Computed Effects of Mutations in a 65-Residue Minibinder Against GMP Synthase Subunit A

The surface covered by the binder is a patch of GMP synthase [glutamine-hydrolyzing] subunit A in which exposed tryptophans sit among basic side chains, bordered by strand edges and glycine-rich loops. The binder lays two helices, the first and the third, across this patch. The structures and the verdicts on each mutation were both computed; no binding was measured.

Target sequence: MKVYVIDNGGQWTHREWRVLKYLKVDTKILPNTTPFEEIGDVDALVLSGGSPSIASEAGRMGNNGLYLDKAPYPILGICAGMQFLCTHFGGTMGPAARPEFGKATLHVDSDGDIFNGLPREFTVWQSHNDEVKTLSEDFEVLAHTDSCRIEAVKHRKRPIYGLQFHPEVENTDHGYDIFSNFLKVVEQWNK

Starting binder sequence: SEEKMFEYRLEMARRLAAQVKNYPGYSRAEYERMFREAEAAGPDDEDEIDDALDYLIDIFMANMQ

Predicted complex (target, then binder):
Amino acid sequence: MKVYVIDNGGQWTHREWRVLKYLKVDTKILPNTTPFEEIGDVDALVLSGGSPSIASEAGRMGNNGLYLDKAPYPILGICAGMQFLCTHFGGTMGPAARPEFGKATLHVDSDGDIFNGLPREFTVWQSHNDEVKTLSEDFEVLAHTDSCRIEAVKHRKRPIYGLQFHPEVENTDHGYDIFSNFLKVVEQWNK
Amino acid sequence: SEEKMFEYRLEMARRLAAQVKNYPGYSRAEYERMFREAEAAGPDDEDEIDDALDYLIDIFMANMQ
């Protein structure tokens, strides 16, 4: 299985690669300027978090829009990656009413897929000043925190997932399980 | 290529070092030593670049409060 990480300038892009390596995935980190045709035959992409504010610096997300439009395989967006994919498909974002930094309690609203077999509540690690405000009808909300209504999303027709929190860091409970569940989605989709 | 992926990880280390260079716990001398060791080890020894990146990430996380 090949799952590549697209770097959007995040502080934890290396940890996303490291989790995939630990899970025995064939993985690389690629610049977000990588042409889609140069990514090659992969089974999925992970879109990392980043320093760019999507509201004012969406151009710094490089080719993420092309990946979302053209990929025939699953995509997982993390933090800025989630925010970008949500707005790319017609959602909106803006400053968070209550920015989240450090530990927060995640409440799972729709279990299964990436949350399969996980508790309905667990600790996640946050680092965001902005949040997704609205979603297109093509997306459903999977989880929230007390401060943020839209913490995880899924596209209704394509295997595209977004997480506002950071599953790749040790301070998030069940982070490895979330990635492992995503890899199960990847395996089923590509069959 | 493994060489291109390795070069990109060195660039990620430079980027993260620039973000944390003024944070408590950051040592330029320690980072530069780790970075030189990672360059010398090359793409075949991922432990050295991993150590440099983990050092920087740990500085960042300790200062997120």

On the target, the helical part of the site comprises T13, H14, R15, W17, R18 and K21. Strand residues D7, K28, I29, L30, P31 and W125 lie beside it, along with loop residues that include G9 to W12, F101, S127, V169 and N171. In the starting model, binder helix 1 contributed M5, Y8, R9, M12, R15, L16 and Q19, while helix 3 contributed E46, D50, L53, D54, I57, D58, F60 and M61. M64 followed in the terminal loop. Each candidate below was compared with the parent sequence, meaning the best design up to that point.

The first candidate carried R to L at position 15 of binder helix 1. The arginine formed a salt bridge with target D7, packed against G9 and hydrogen-bonded to the backbone of G10. With leucine in place, the target was predicted to be engaged far worse than by the parent sequence, which was retained. The variant's placement was too uncertain for contacts to be read. Leucine has no charge to pair with D7, which probably contributed.

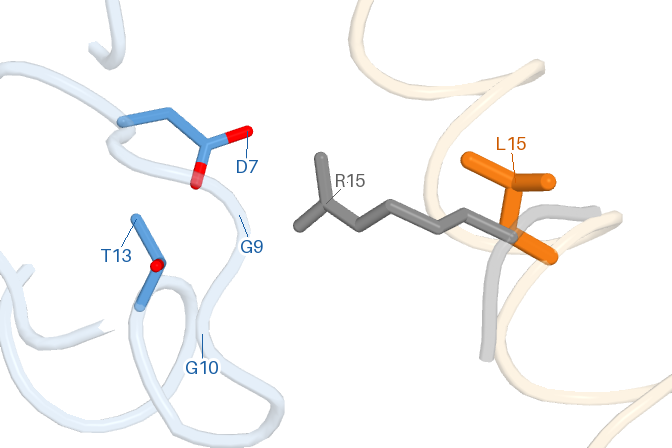
Close-up of R15L in the binder (old side chain gray, new one orange), with target residues D7, G9, G10 and T13 in blue. Only one of the repeated predictions is pictured each time, with dashes for its possible hydrogen bonds; the discussion ignores those that don't recur across predictions.

The next candidate combined I to H at position 57 and F to I at position 60, both in helix 3. I57 had packed on target H14 and R15, and F60 on Q11 and W12. The pair was predicted to be favorable for binding and became the new parent. H57 hydrogen-bonded to target W12 and E170 and also packed on R15 and V169, whereas I60 made only slight contact with Q11 and W12. The polar histidine ring may suit this mixed surface, but the two mutations were not separated.

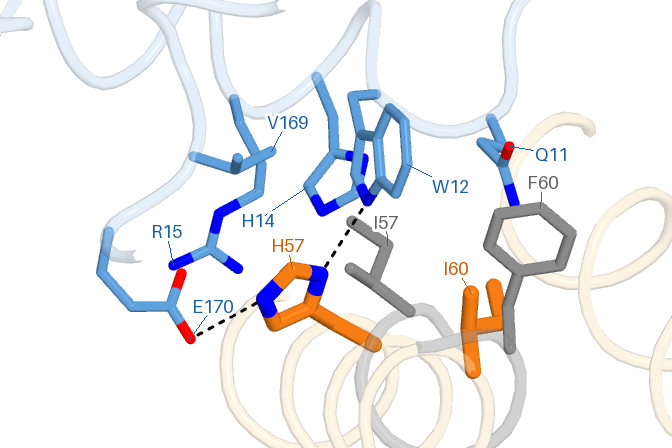
Close-up of I57H and F60I, with target residues Q11, W12, H14, R15, V169 and E170.

Two mutations followed together: R to Y at position 9 in helix 1 and D to M at position 54 in helix 3. R9 had packed on target W17, and D54 had formed salt bridges with target R15 and R18. Predicted affinity for the target fell relative to the parent sequence, which was kept. Y9 packed on I29 and hydrogen-bonded to its backbone, while M54 still packed on both arginines. Loss of the negative charge facing them is a plausible cause, although Y9 may have contributed.

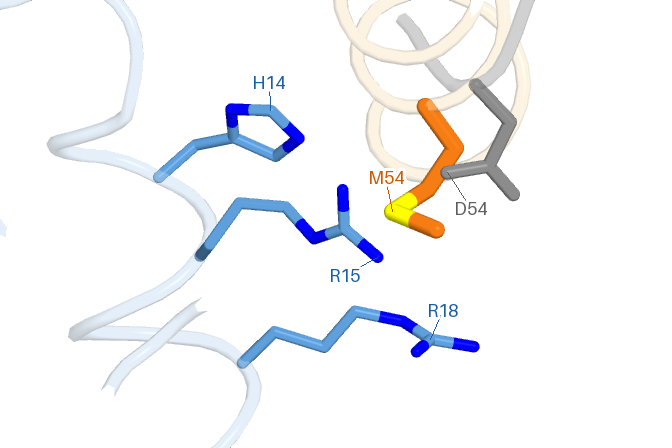
Close-up of D54M, with target residues H14, R15 and R18.

The following candidate paired H to R at position 57 with M to F at position 64 in the terminal loop. H57 had contacted target W12, R15, V169 and E170; M64 had packed on W12, W125 and S127. Within the binder, this double change was predicted to decrease affinity greatly, and the parent was unchanged. No reliable placement was obtained. An added positive charge near target R15 may have been unwelcome, but the share due to F64 is unknown.

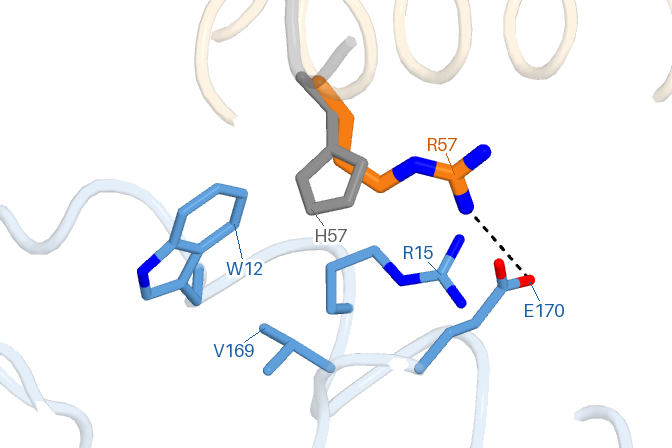
Close-up of H57R, with target residues W12, R15, V169 and E170.

At position 46 in helix 3, E was changed to Y. The glutamate had formed a salt bridge with target K21. With tyrosine in place, the target was predicted to be engaged far worse than by the parent sequence, which stood. Y46 held no lasting contact, and binder M5 lost its packing on I29. Tyrosine's lack of negative charge beside the lysine is the likeliest reason.

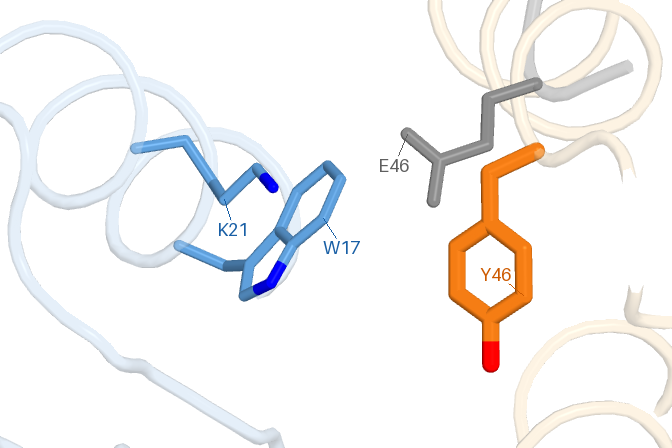
Close-up of E46Y, with target residues W17 and K21.

L to F at position 53, also in helix 3, altered a side chain that packed on target H14. The mutation was predicted to be strongly favorable for binding, and it was carried forward. F53 packed on the same histidine, while binder R9 gained contact with I29 and E46 with W17. The larger aromatic ring probably offers H14 a broader surface.

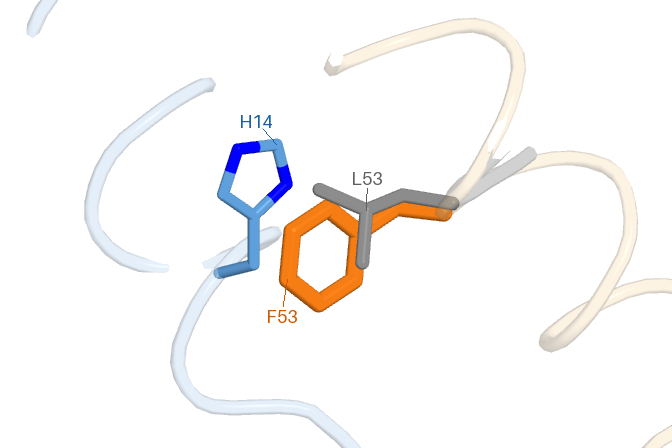
Close-up of L53F, with target residue H14.

M to W at position 61, near the end of helix 3, replaced a side chain packed on target W12, W125, V169 and N171. For this variant, predicted affinity stayed about level with the parent sequence, which was retained. W61 kept the first three packing contacts, added R15 and hydrogen-bonded to N171. Both side chains are large and largely apolar, which may explain the small effect.

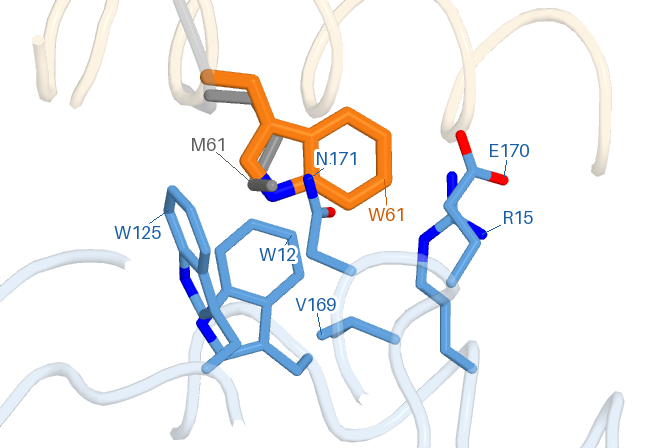
Close-up of M61W, with target residues W12, R15, W125, V169, E170 and N171.

The next candidate joined R to Y at position 15 with H to M at position 57. Binder R15 still held its salt bridge with D7; H57 now hydrogen-bonded to target R15 and the backbone of Q11 while packing on W12. Together, these changes were predicted to decrease affinity sharply, and the parent remained. Y15 had no stable contact, and M57 kept only its packing on W12 and R15. Both mutations removed polar interactions, so the loss cannot be divided between them.

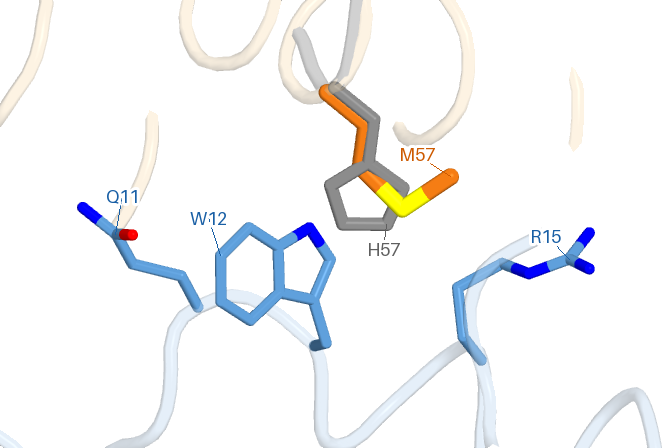
Close-up of H57M, with target residues Q11, W12 and R15.

Y to E at position 23, in a loop, was then tested with F to L at position 53. Y23 had grazed target Q11, and F53 packed on H14. With both in place, the target was predicted to be engaged worse than by the parent sequence, which was kept. E23 made no lasting contact, L53 still packed on H14, and binder E46 lost its salt bridge with K21. The smaller, nonaromatic leucine may have weakened the packing, though E23 was not tested alone.

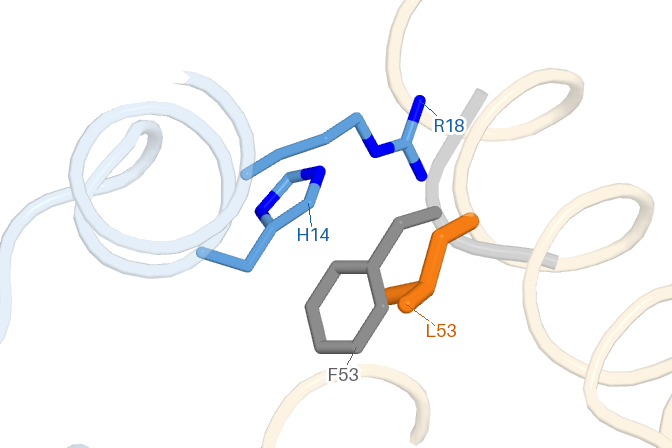
Close-up of F53L, with target residues H14 and R18.

D to H at position 50 in helix 3 replaced an aspartate that hydrogen-bonded to target H14 and packed on R18. The mutation was predicted to be roughly neutral for binding, and the parent was not replaced. H50 packed on W17 and R18. The new aromatic contact may have offset the lost hydrogen bond.

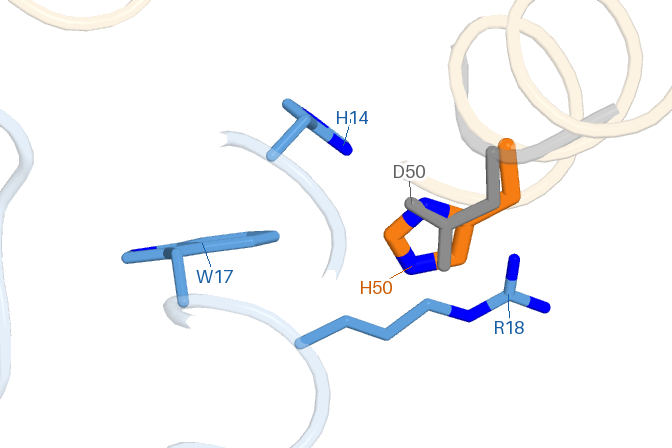
Close-up of D50H, with target residues H14, W17 and R18.

Two helix 3 mutations came next, I to S at position 49 and F to N at position 53. I49 had only brushed target H14, whereas F53 packed on it. Predicted affinity fell far below that of the parent sequence, which was retained. The variant could not be placed reliably. Replacing two apolar side chains with small polar ones probably cost packing, but the contributions remain unresolved.

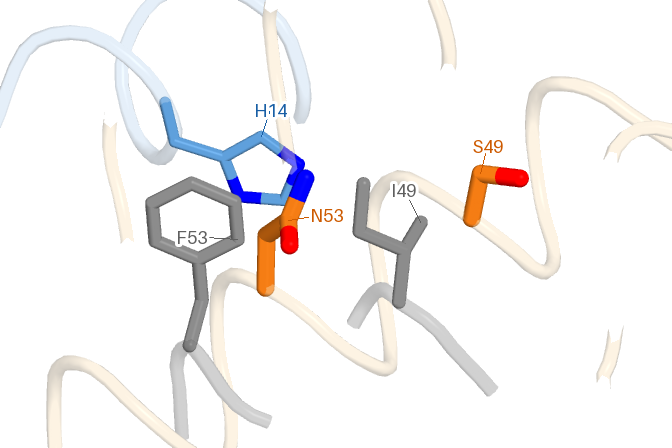
I49S and F53N laid onto the earlier design's pose, with target residue H14.

In helix 1, M to Q at position 5 was combined with Q to E at position 19. M5 had packed on target K28, and Q19 had hydrogen-bonded to Q11. The pair was predicted to increase the binder's affinity for the target and became the new parent. Q5 kept the K28 contact and added a hydrogen bond to the backbone of I29; E19 retained its bond to Q11. The polar reach of Q5 is a plausible source of the gain, but neither mutation was isolated.

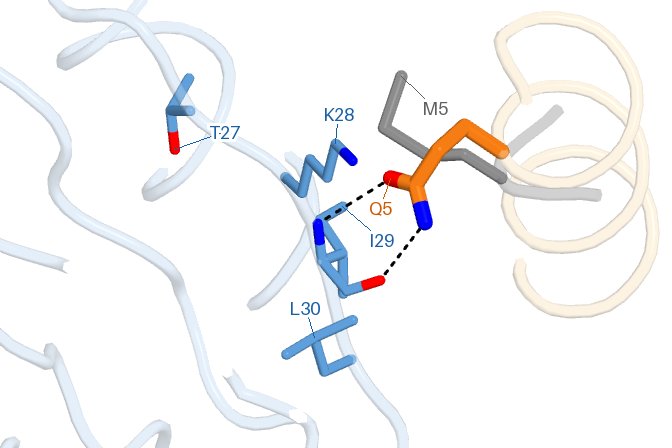
Close-up of M5Q, with target residues T27, K28, I29 and L30.

D to G at position 44, in a loop, accompanied D to H at position 50. D44 had no lasting contact, while D50 now formed a salt bridge with target R18. This variant was predicted to engage the target about as well as the parent sequence, which was kept. G44 remained without contact, H50 packed on R18, and binder E46 lost its salt bridge with K21. These losses do not explain the level result.

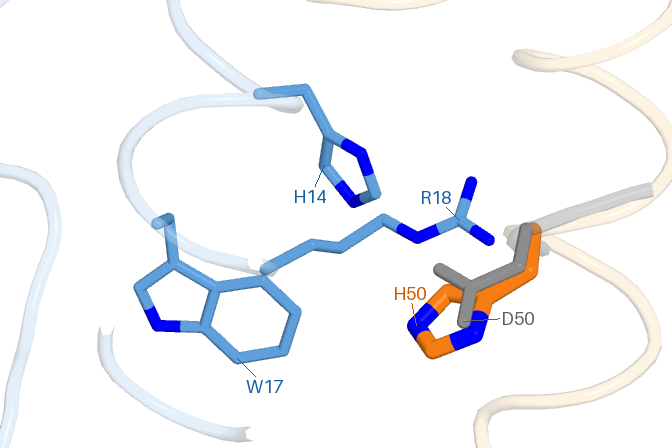
Close-up of D50H, with target residues H14, W17 and R18.

The next pair, in helix 1, was Q to F at position 5 and Y to W at position 8. Q5 had packed on K28 and bonded to the backbone of I29; Y8 had hydrogen-bonded to D7 and packed on D7, I29 and P31. The combination was predicted to be unfavorable for binding, and the parent stood. F5 packed on W17, K28 and I29, while W8 kept D7 and P31 but not I29. Phenylalanine cannot replace the glutamine's hydrogen bond, a possible cause that W8 confounds.

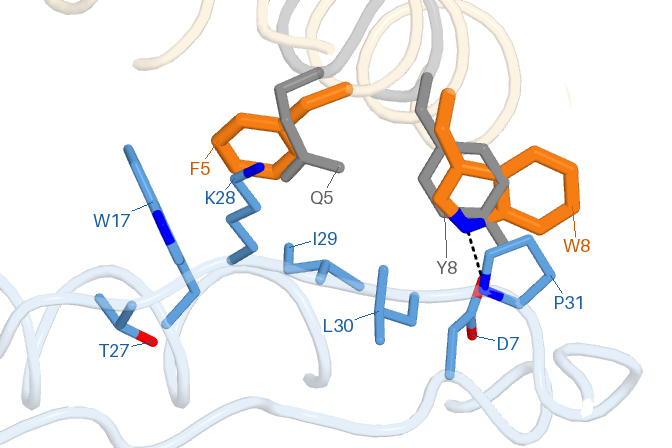
Close-up of Q5F and Y8W, with target residues D7, W17, T27, K28, I29, L30 and P31.

Finally, D to V at position 50 removed the aspartate paired with target R18. Predicted affinity stayed about level, and the parent was retained. V50 still packed on R18. Q5 lost its hydrogen bond to I29, while H57 exchanged its bonds to Q11 and R15 for others to W12 and E170. This mixed exchange may account for the small net effect.

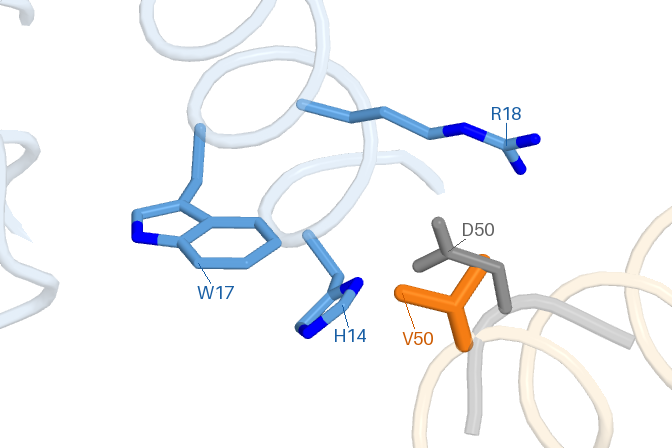
Close-up of D50V, with target residues H14, W17 and R18.

The best design was therefore the parent carrying M5Q, Q19E, L53F, I57H and F60I, predicted to be far better than the starting sequence.

Final binder sequence: SEEKQFEYRLEMARRLAAEVKNYPGYSRAEYERMFREAEAAGPDDEDEIDDAFDYLHDIIMANMQ

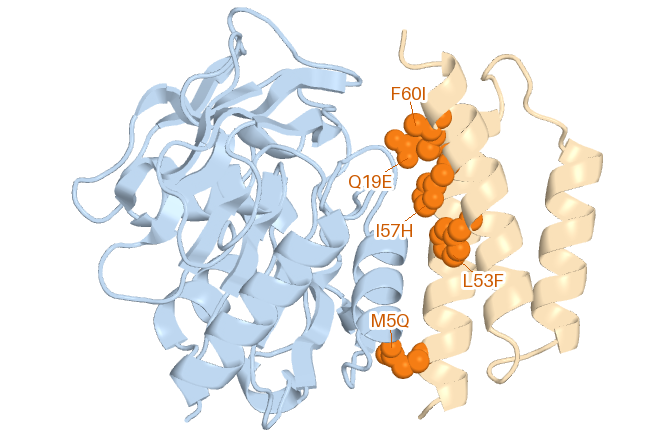
The whole final complex, with the target in pale blue, the binder in pale orange and the side chains that differ from the start as orange spheres.

Taken together, the predictions favor a binder that matches charge around the target's basic helix and places aromatic bulk on H14. Position 15 calls for arginine facing D7; leucine alone was heavily penalized. Position 46 calls for an acid near K21, and tyrosine should be avoided there. An acid at position 54, facing R15 and R18, also appears useful, though its replacement was tested only alongside R9Y. Position 53 favors phenylalanine over leucine, and asparagine fared badly in combination. Histidine at 57 and glutamine at 5 are supported, but only by paired mutations; arginine or methionine at 57 and phenylalanine at 5 appeared in weaker pairs. Position 50 is tolerant, accepting aspartate, histidine or valine, and position 61 accepts methionine or tryptophan. A contact list alone is an imperfect guide, since salt bridges were lost at position 50 without a predicted penalty.